# Designing a minibinder against a SurA-like protein

The target, a SurA-like protein from Serinibacter salmoneus: MRSQARYAVVPVLTVLALTACTQQPGTAATVEGERITQAELAATVEDLDTLNGMASDPGQVLTSLIFAPVVVTASGDAGVGVSQAEATALLDEVAATAGLEPWDYAPGTIQIAELQLVSQYTASVAGLNEEIAVRAAEADVEVNPLYGEWSGASGVQPTQWPWLLEPATAAVG

The starting binder, 67 residues long: SAEERALRFYLNWLINRQANLGAAAGEIDEEEIFRLAVARFPGISEEEIRRMLREELAAHERRRAAQ

The two are predicted to dock like this:
Amino acid sequence: MRSQARYAVVPVLTVLALTACTQQPGTAATVEGERITQAELAATVEDLDTLNGMASDPGQVLTSLIFAPVVVTASGDAGVGVSQAEATALLDEVAATAGLEPWDYAPGTIQIAELQLVSQYTASVAGLNEEIAVRAAEADVEVNPLYGEWSGASGVQPTQWPWLLEPATAAVG
Amino acid sequence: SAEERALRFYLNWLINRQANLGAAAGEIDEEEIFRLAVARFPGISEEEIRRMLREELAAHERRRAAQ
């Protein structure tokens, strides 16, 4: 183990072994004190891009990751929860329609599949959507500005930078 | 069916993606979603894809109205 000192130098990472620790805070969001890391978000985005055959919006994916535990827990409390096995089976079905073999999906990808499955029932269970909205509004959420701006029930919204939006009045005389 | 569940996943992904676009509306382009779904799921008839898309849009609107 004394050679670890040499290998610790090796993470030049040095530069890059600090990636997860310090070089960027590594946090995409926190929800009730639980971290969603940038690495977890990226892995989920990669899975979804592959499954759906087009680029995901990382802010939208992050919104789903923030809301998934709220919705799944509230749905389970109302008696309409789903299992991770059911979520995985759904993802296998989605992969098959893309002509892909199943793989070991990221935890966030499984959470989004859980969210999709329970969402089929939330509108048909009296009061559940309202309960979800209350829990989502009360949740202690912080979002890394890199991904957008947290807006409560509307989730992570794209930042509308006024200086980036040229007026569409160029056609005005 | 398994393929119909996959279609529903895809439709909901597209709906939610569009709902988060642009602050002005959350406007959903049903025809764009339909076209993409038809291309992705050639094994499901266009009539069935349209029916499922409208079901998912209605469910989306009910969830949005509850918020």

## The site

The binder has three helices, and helix 1 makes most of the contacts. Its F9 lies among the target's L48, L90, L91, V94 and Q116, while A6 faces E93, V94 and T97, and R5 forms a salt bridge with E93. Further along, Y10 and W13 meet the target's N52, and N16 and N20 reach Q60. Helix 2 contributes L36 and R40.

All structures here are predicted, and every outcome comes from comparing computed interface scores, not from experiment. Each round mutates the incumbent, the best design so far. Mutations always refer to binder residues.

## Contacts with the target's M54 and T97

Round 1 tries L36→Y/F41→L, and the pair is predicted to be tolerated, with no real change. Y36 rests on the target's M54 as leucine does, and L41 takes over the contact with T97. The binder's Q67 also reaches the target's A153. Both positions seem to accept another bulky side chain, but the starting design remains the incumbent.

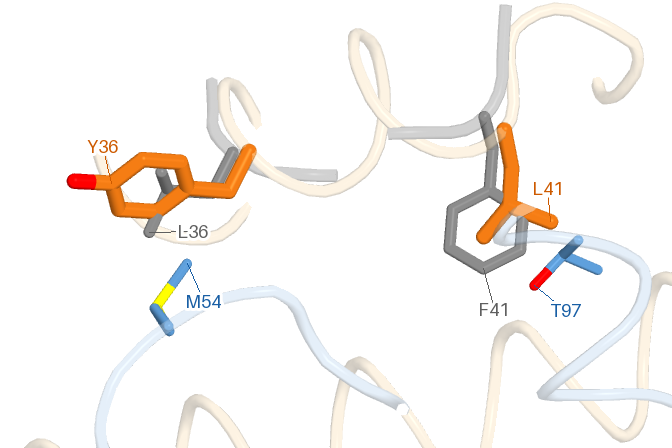
L36→Y/F41→L beside the target's M54 and T97, with old side chains in gray, new ones in orange and target residues in blue. Only one of the repeated predictions is pictured each time, with dashes for its possible hydrogen bonds; the text follows the consensus of the predictions, so the two can differ.

## The first half of helix 1

With A2→D/Y10→K in round 2, predicted affinity decreases sharply. No reliable pose emerges, so explanations rest on the old contacts. Aspartate would put a negative charge near the target's E93, and lysine removes the ring that lies against N52. Either could be responsible.

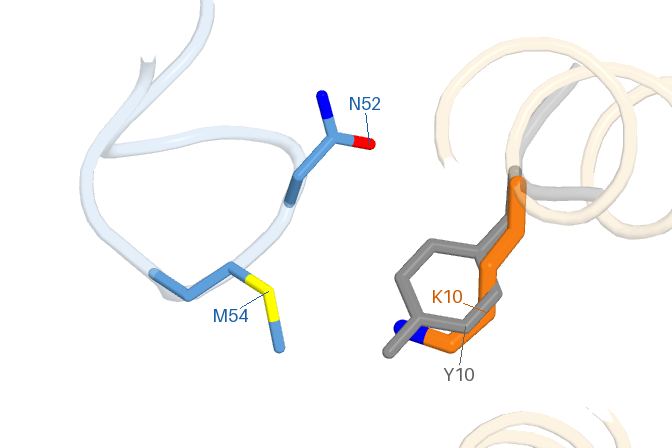
Y10→K near the target's N52 and M54, with the variant laid onto the earlier design's pose.

Round 3, A6→Y/F9→E, is predicted to be severely damaging. Again the binder cannot be placed with confidence. F9 normally occupies a largely hydrophobic pocket, where burying a carboxylate would be costly, and tyrosine probably needs more room than A6 has against the target's V94 and T97.

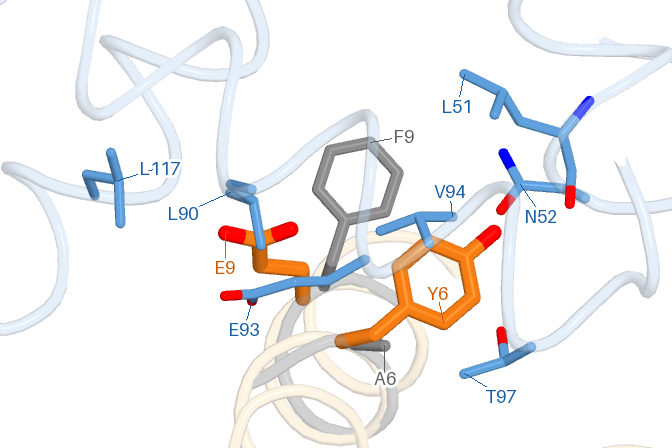
A6→Y/F9→E near the target's L90, E93, V94 and T97, with the variant laid onto the earlier design's pose.

Round 4 brings A6→I/F9→Y, which is far inferior by the score and also lacks a dependable pose. Tyrosine adds only a hydroxyl, but that group needs space and a hydrogen-bond partner, which a leucine-rich pocket may not offer. Branched isoleucine may also crowd the target's V94.

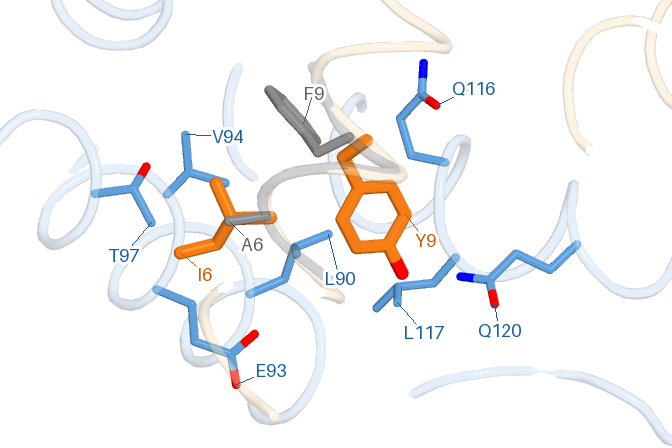
A6→I/F9→Y near the target's V94, T97 and Q116, with the variant laid onto the earlier design's pose.

In round 5, F9→V/L36→V is predicted to diminish binding greatly. The pose is once more uncertain. Valine is hydrophobic but short, so it probably underfills the F9 pocket and may fall short of the target's M54 from position 36. It also favors helices less than either original residue.

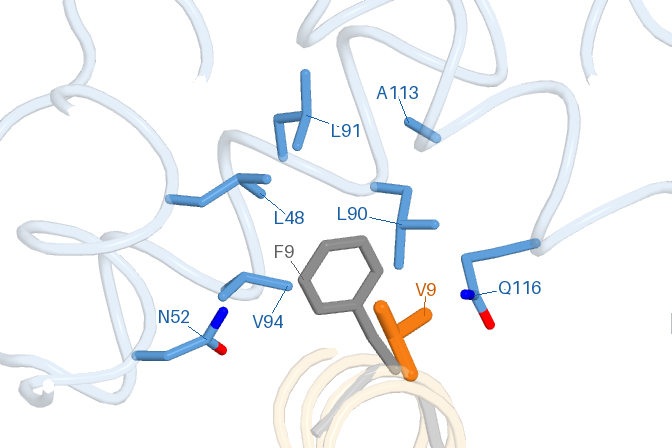
F9→V near the target's L48, L90, L91 and V94, with the variant laid onto the earlier design's pose.

## Around the target's N52

Round 6 tests Y10→F/R40→K, and the modelled interface improves. F10 keeps the contact with the target's N52 and adds M54, a good partner for a nonpolar ring. R40 has hydrogen bonds to T97 and the backbone of L51, N52 and V94, whereas K40 simply lies against N52. The binder's Q67 gains A153, as in round 1.

An improvement despite those lost hydrogen bonds suggests that they are dispensable, although neither mutation can be credited alone. Both pass into the new incumbent.

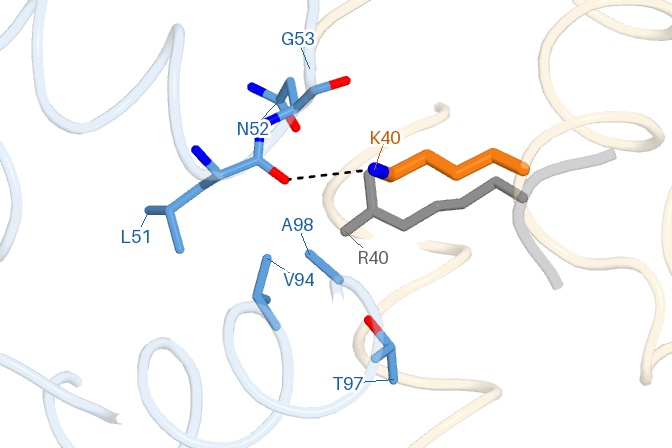
R40→K beside the target's L51, N52, V94 and T97.

## Helix 1 along the target's L51 to Q60

N20→S/A24→Q, in round 7, leaves predicted affinity essentially unchanged. In the incumbent, N20 touches the target's Q60 and hydrogen-bonds to D57 and the V156 backbone. Serine keeps D57 and Q60 but loses V156, apparently at little cost. Position 24 has no persistent target contact either way. The incumbent stands.

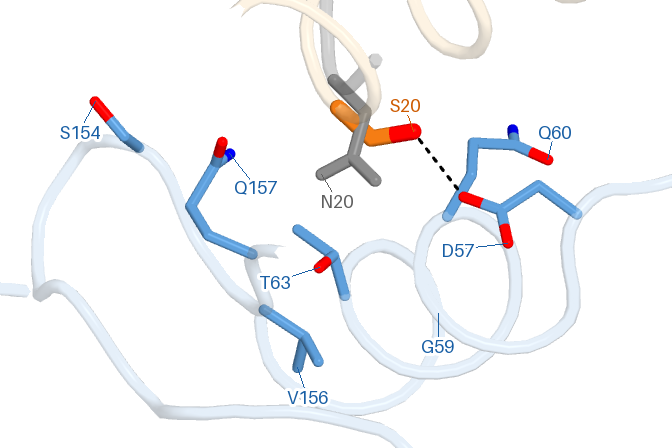
N20→S beside the target's D57, Q60 and V156.

For A6→R/W13→F in round 8, the modelled interface deteriorates badly. The binder adopts a different pose. R6 only grazes the target's E86 and L90, and F13 meets L51 and V94, away from the N52 and M54–S56 surface that tryptophan covers. One plausible reading is that arginine cannot fit where alanine sits and displaces the helix.

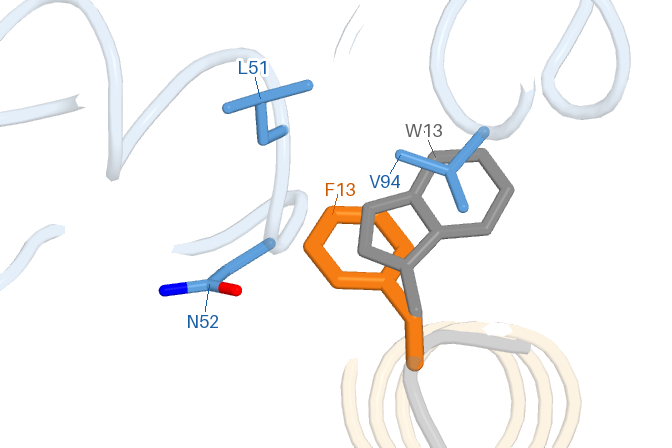
W13→F with the target's L51, N52 and V94, the old binder laid onto the new pose.

Round 9 introduces N20→R/A24→P, and predicted affinity increases. R20 forms a salt bridge with the target's D57, lies along G59, Q60 and P158, and hydrogen-bonds to the backbone of Y147 and V156. Arginine suits this spot, with a long chain for packing and a positive tip that donates hydrogen bonds.

P24 makes no lasting target contact, though it might stiffen its loop. The contacts point to R20 without isolating it, and both mutations are carried forward.

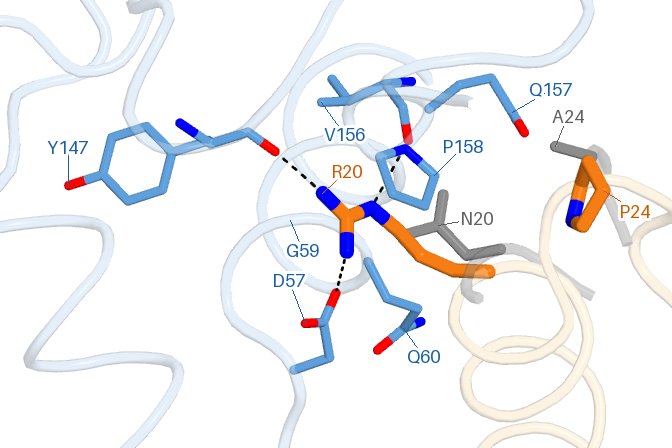
N20→R/A24→P with the target's D57, Q60, Y147, V156 and P158.

Round 10, A6→V/W13→Q, is inferior by the score. V6 adds the target's E93 to its contacts with V94 and T97. Q13 gives up tryptophan's broad packing and its hydrogen bond to S56, only brushing L48, N52 and I112. The binder's F9 also loses L48, and its L21 loses D57, hinting that the helix sits differently. This round cannot separate the two mutations.

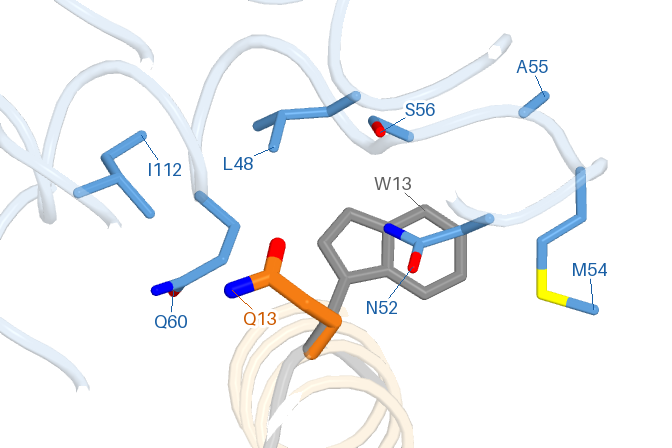
W13→Q near the target's N52, M54, A55 and S56.

Round 11 pairs A6→V/L14→V and is predicted to diminish binding. V6 again touches the target's E93, while V14 no longer holds leucine's contact with M54. The binder's L36 loses M54 too, and W13 loses its hydrogen bond to S56. Valine at position 6 is common to both setbacks and may nudge the helix, although shortening L14 could also matter.

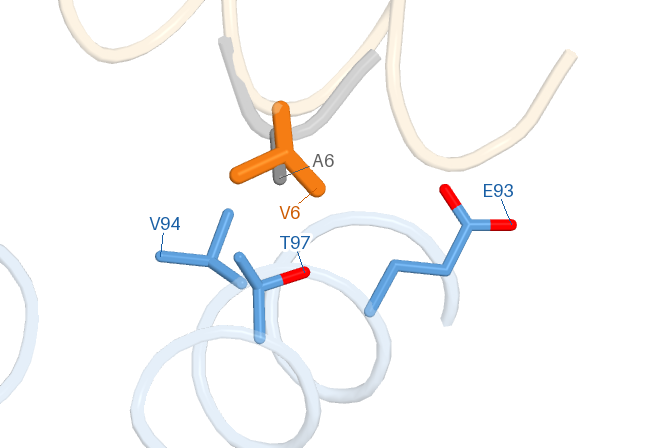
A6→V against the target's E93, V94 and T97.

## The edges of the site

E3→P/L36→F, in round 12, is predicted to be neutral. Position 3 only skims the target's T97 before and after, and proline is usually accommodated in a helix's first turn. F36 keeps the contact with M54. The binder's K40 gains a hydrogen bond to the L51 backbone, while its L14 loses M54. Neither mutation is kept.

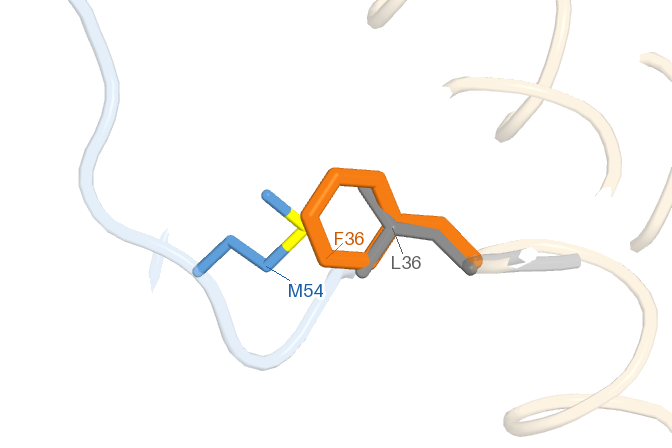
L36→F against the target's M54.

With R20→L/F41→Y in round 13, predicted affinity decreases steeply. L20 still touches the target's D57, G59 and Q60, and meets Q157, but it can form neither the salt bridge nor the hydrogen bonds to Y147 and V156. The binder's L21 also loses D57. Position 41 has only a glancing contact with T97 in both designs, so position 20 is the likelier cause.

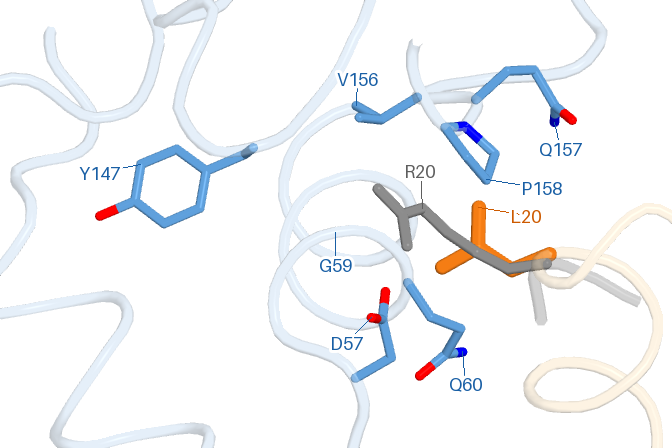
R20→L near the target's D57, Y147, V156 and P158.

## Helices 1 and 3 across the site

Round 14 tries W13→Q/G22→N, which is predicted to boost binding. Q13 keeps only the contact with the target's N52, and position 22 has no regular target contact before or after. The contacts do not explain the gain, and an effect of N22 on the binder's own conformation is only a possibility.

The result does show that W13 is replaceable, which strengthens the suspicion against V6 in round 10. Both mutations join the incumbent.

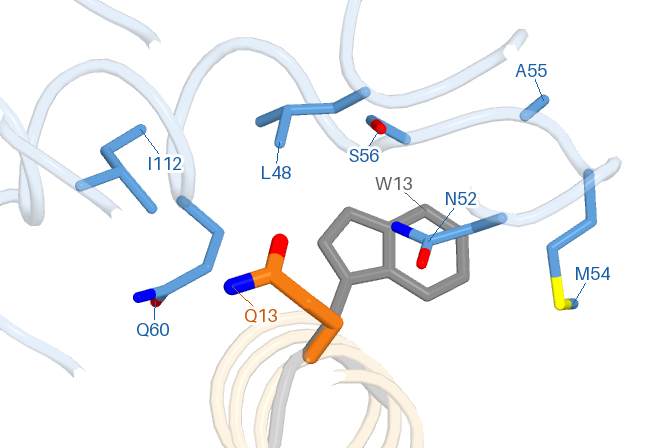
W13→Q beside the target's N52, M54 and S56.

In round 15, L14→E/R62→M, the modelled interface deteriorates. E14 still touches the target's M54, but places a charge against a nonpolar side chain. M62 touches A123 without arginine's hydrogen bond to its backbone. The binder's Q13 loses N52, and R17 loses its hydrogen bond to the A55 backbone. New contacts from R5 to E93 and from K40 to the N52 backbone apparently do not compensate.

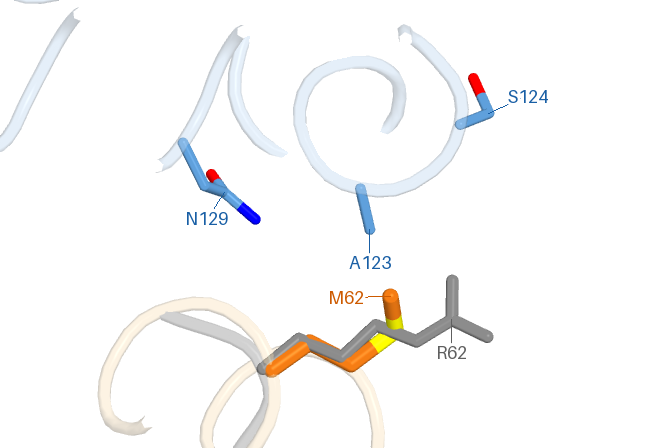
R62→M near the target's A123, S124 and N129.

Round 16 combines A6→H/R20→L and is predicted to be highly damaging. H6 gains the target's A98 and hydrogen bonds to T97 and the L51 backbone, and F9 gains N52. However, L20 again forfeits the salt bridge and backbone hydrogen bonds, while the binder's Q13, A23 and F41 lose N52, P158 and T97, respectively. The resemblance to round 13 implicates leucine, though histidine may contribute.

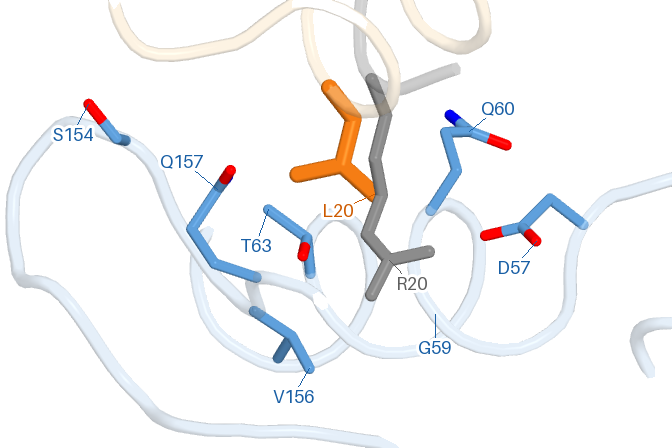
R20→L near the target's D57, Q60, V156 and Q157.

## The resulting design

The best design is the incumbent from round 14, carrying Y10→F/W13→Q/N20→R/G22→N/A24→P/R40→K. It is far superior to the start by the score, and its interface is predicted with confidence.

Its sequence: SAEERALRFFLNQLINRQARLNAPAGEIDEEEIFRLAVAKFPGISEEEIRRMLREELAAHERRRAAQ

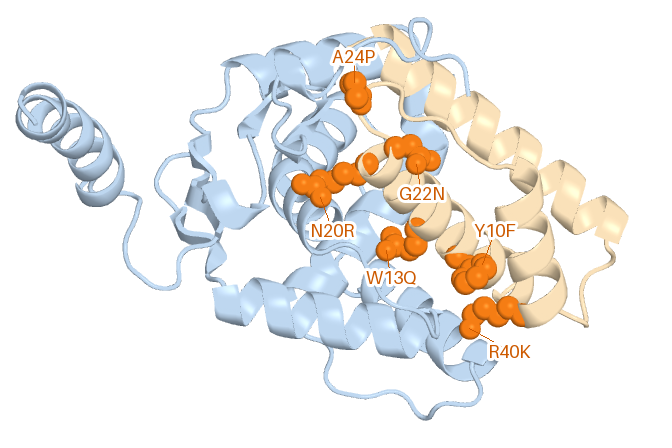
The whole final complex, with the target in pale blue, the binder in pale orange and side chains that differ from the start as orange spheres.

## What this target wants

The predictions favor a helix anchored at two places. One is the target's pocket around L48, L91, V94 and Q116, filled by the binder's F9, with small A6 alongside. Every pair that replaces F9 or enlarges A6 fares worse, although neither position is ever mutated alone. The other is the target's D57 and the nearby backbone of Y147 and V156, where the binder needs a hydrogen-bond donor at position 20. Arginine is favored, asparagine and serine are workable, and both leucine variants fare very poorly.

Between these anchors, the models favor nonpolar binder residues around the target's N52 and M54: phenylalanine at 10, leucine at 14, and leucine or an aromatic ring at 36. Positions 13 and 40 need neither tryptophan nor arginine. The binder's R5 keeps its salt bridge with the target's E93, and R62 may help through the A123 backbone.

By these predictions, avoid bulk at position 6, charged, hydroxyl-bearing or short replacements at 9, and a purely hydrophobic residue at 20. More tentatively, avoid placing acidic side chains against the target's E93 or M54.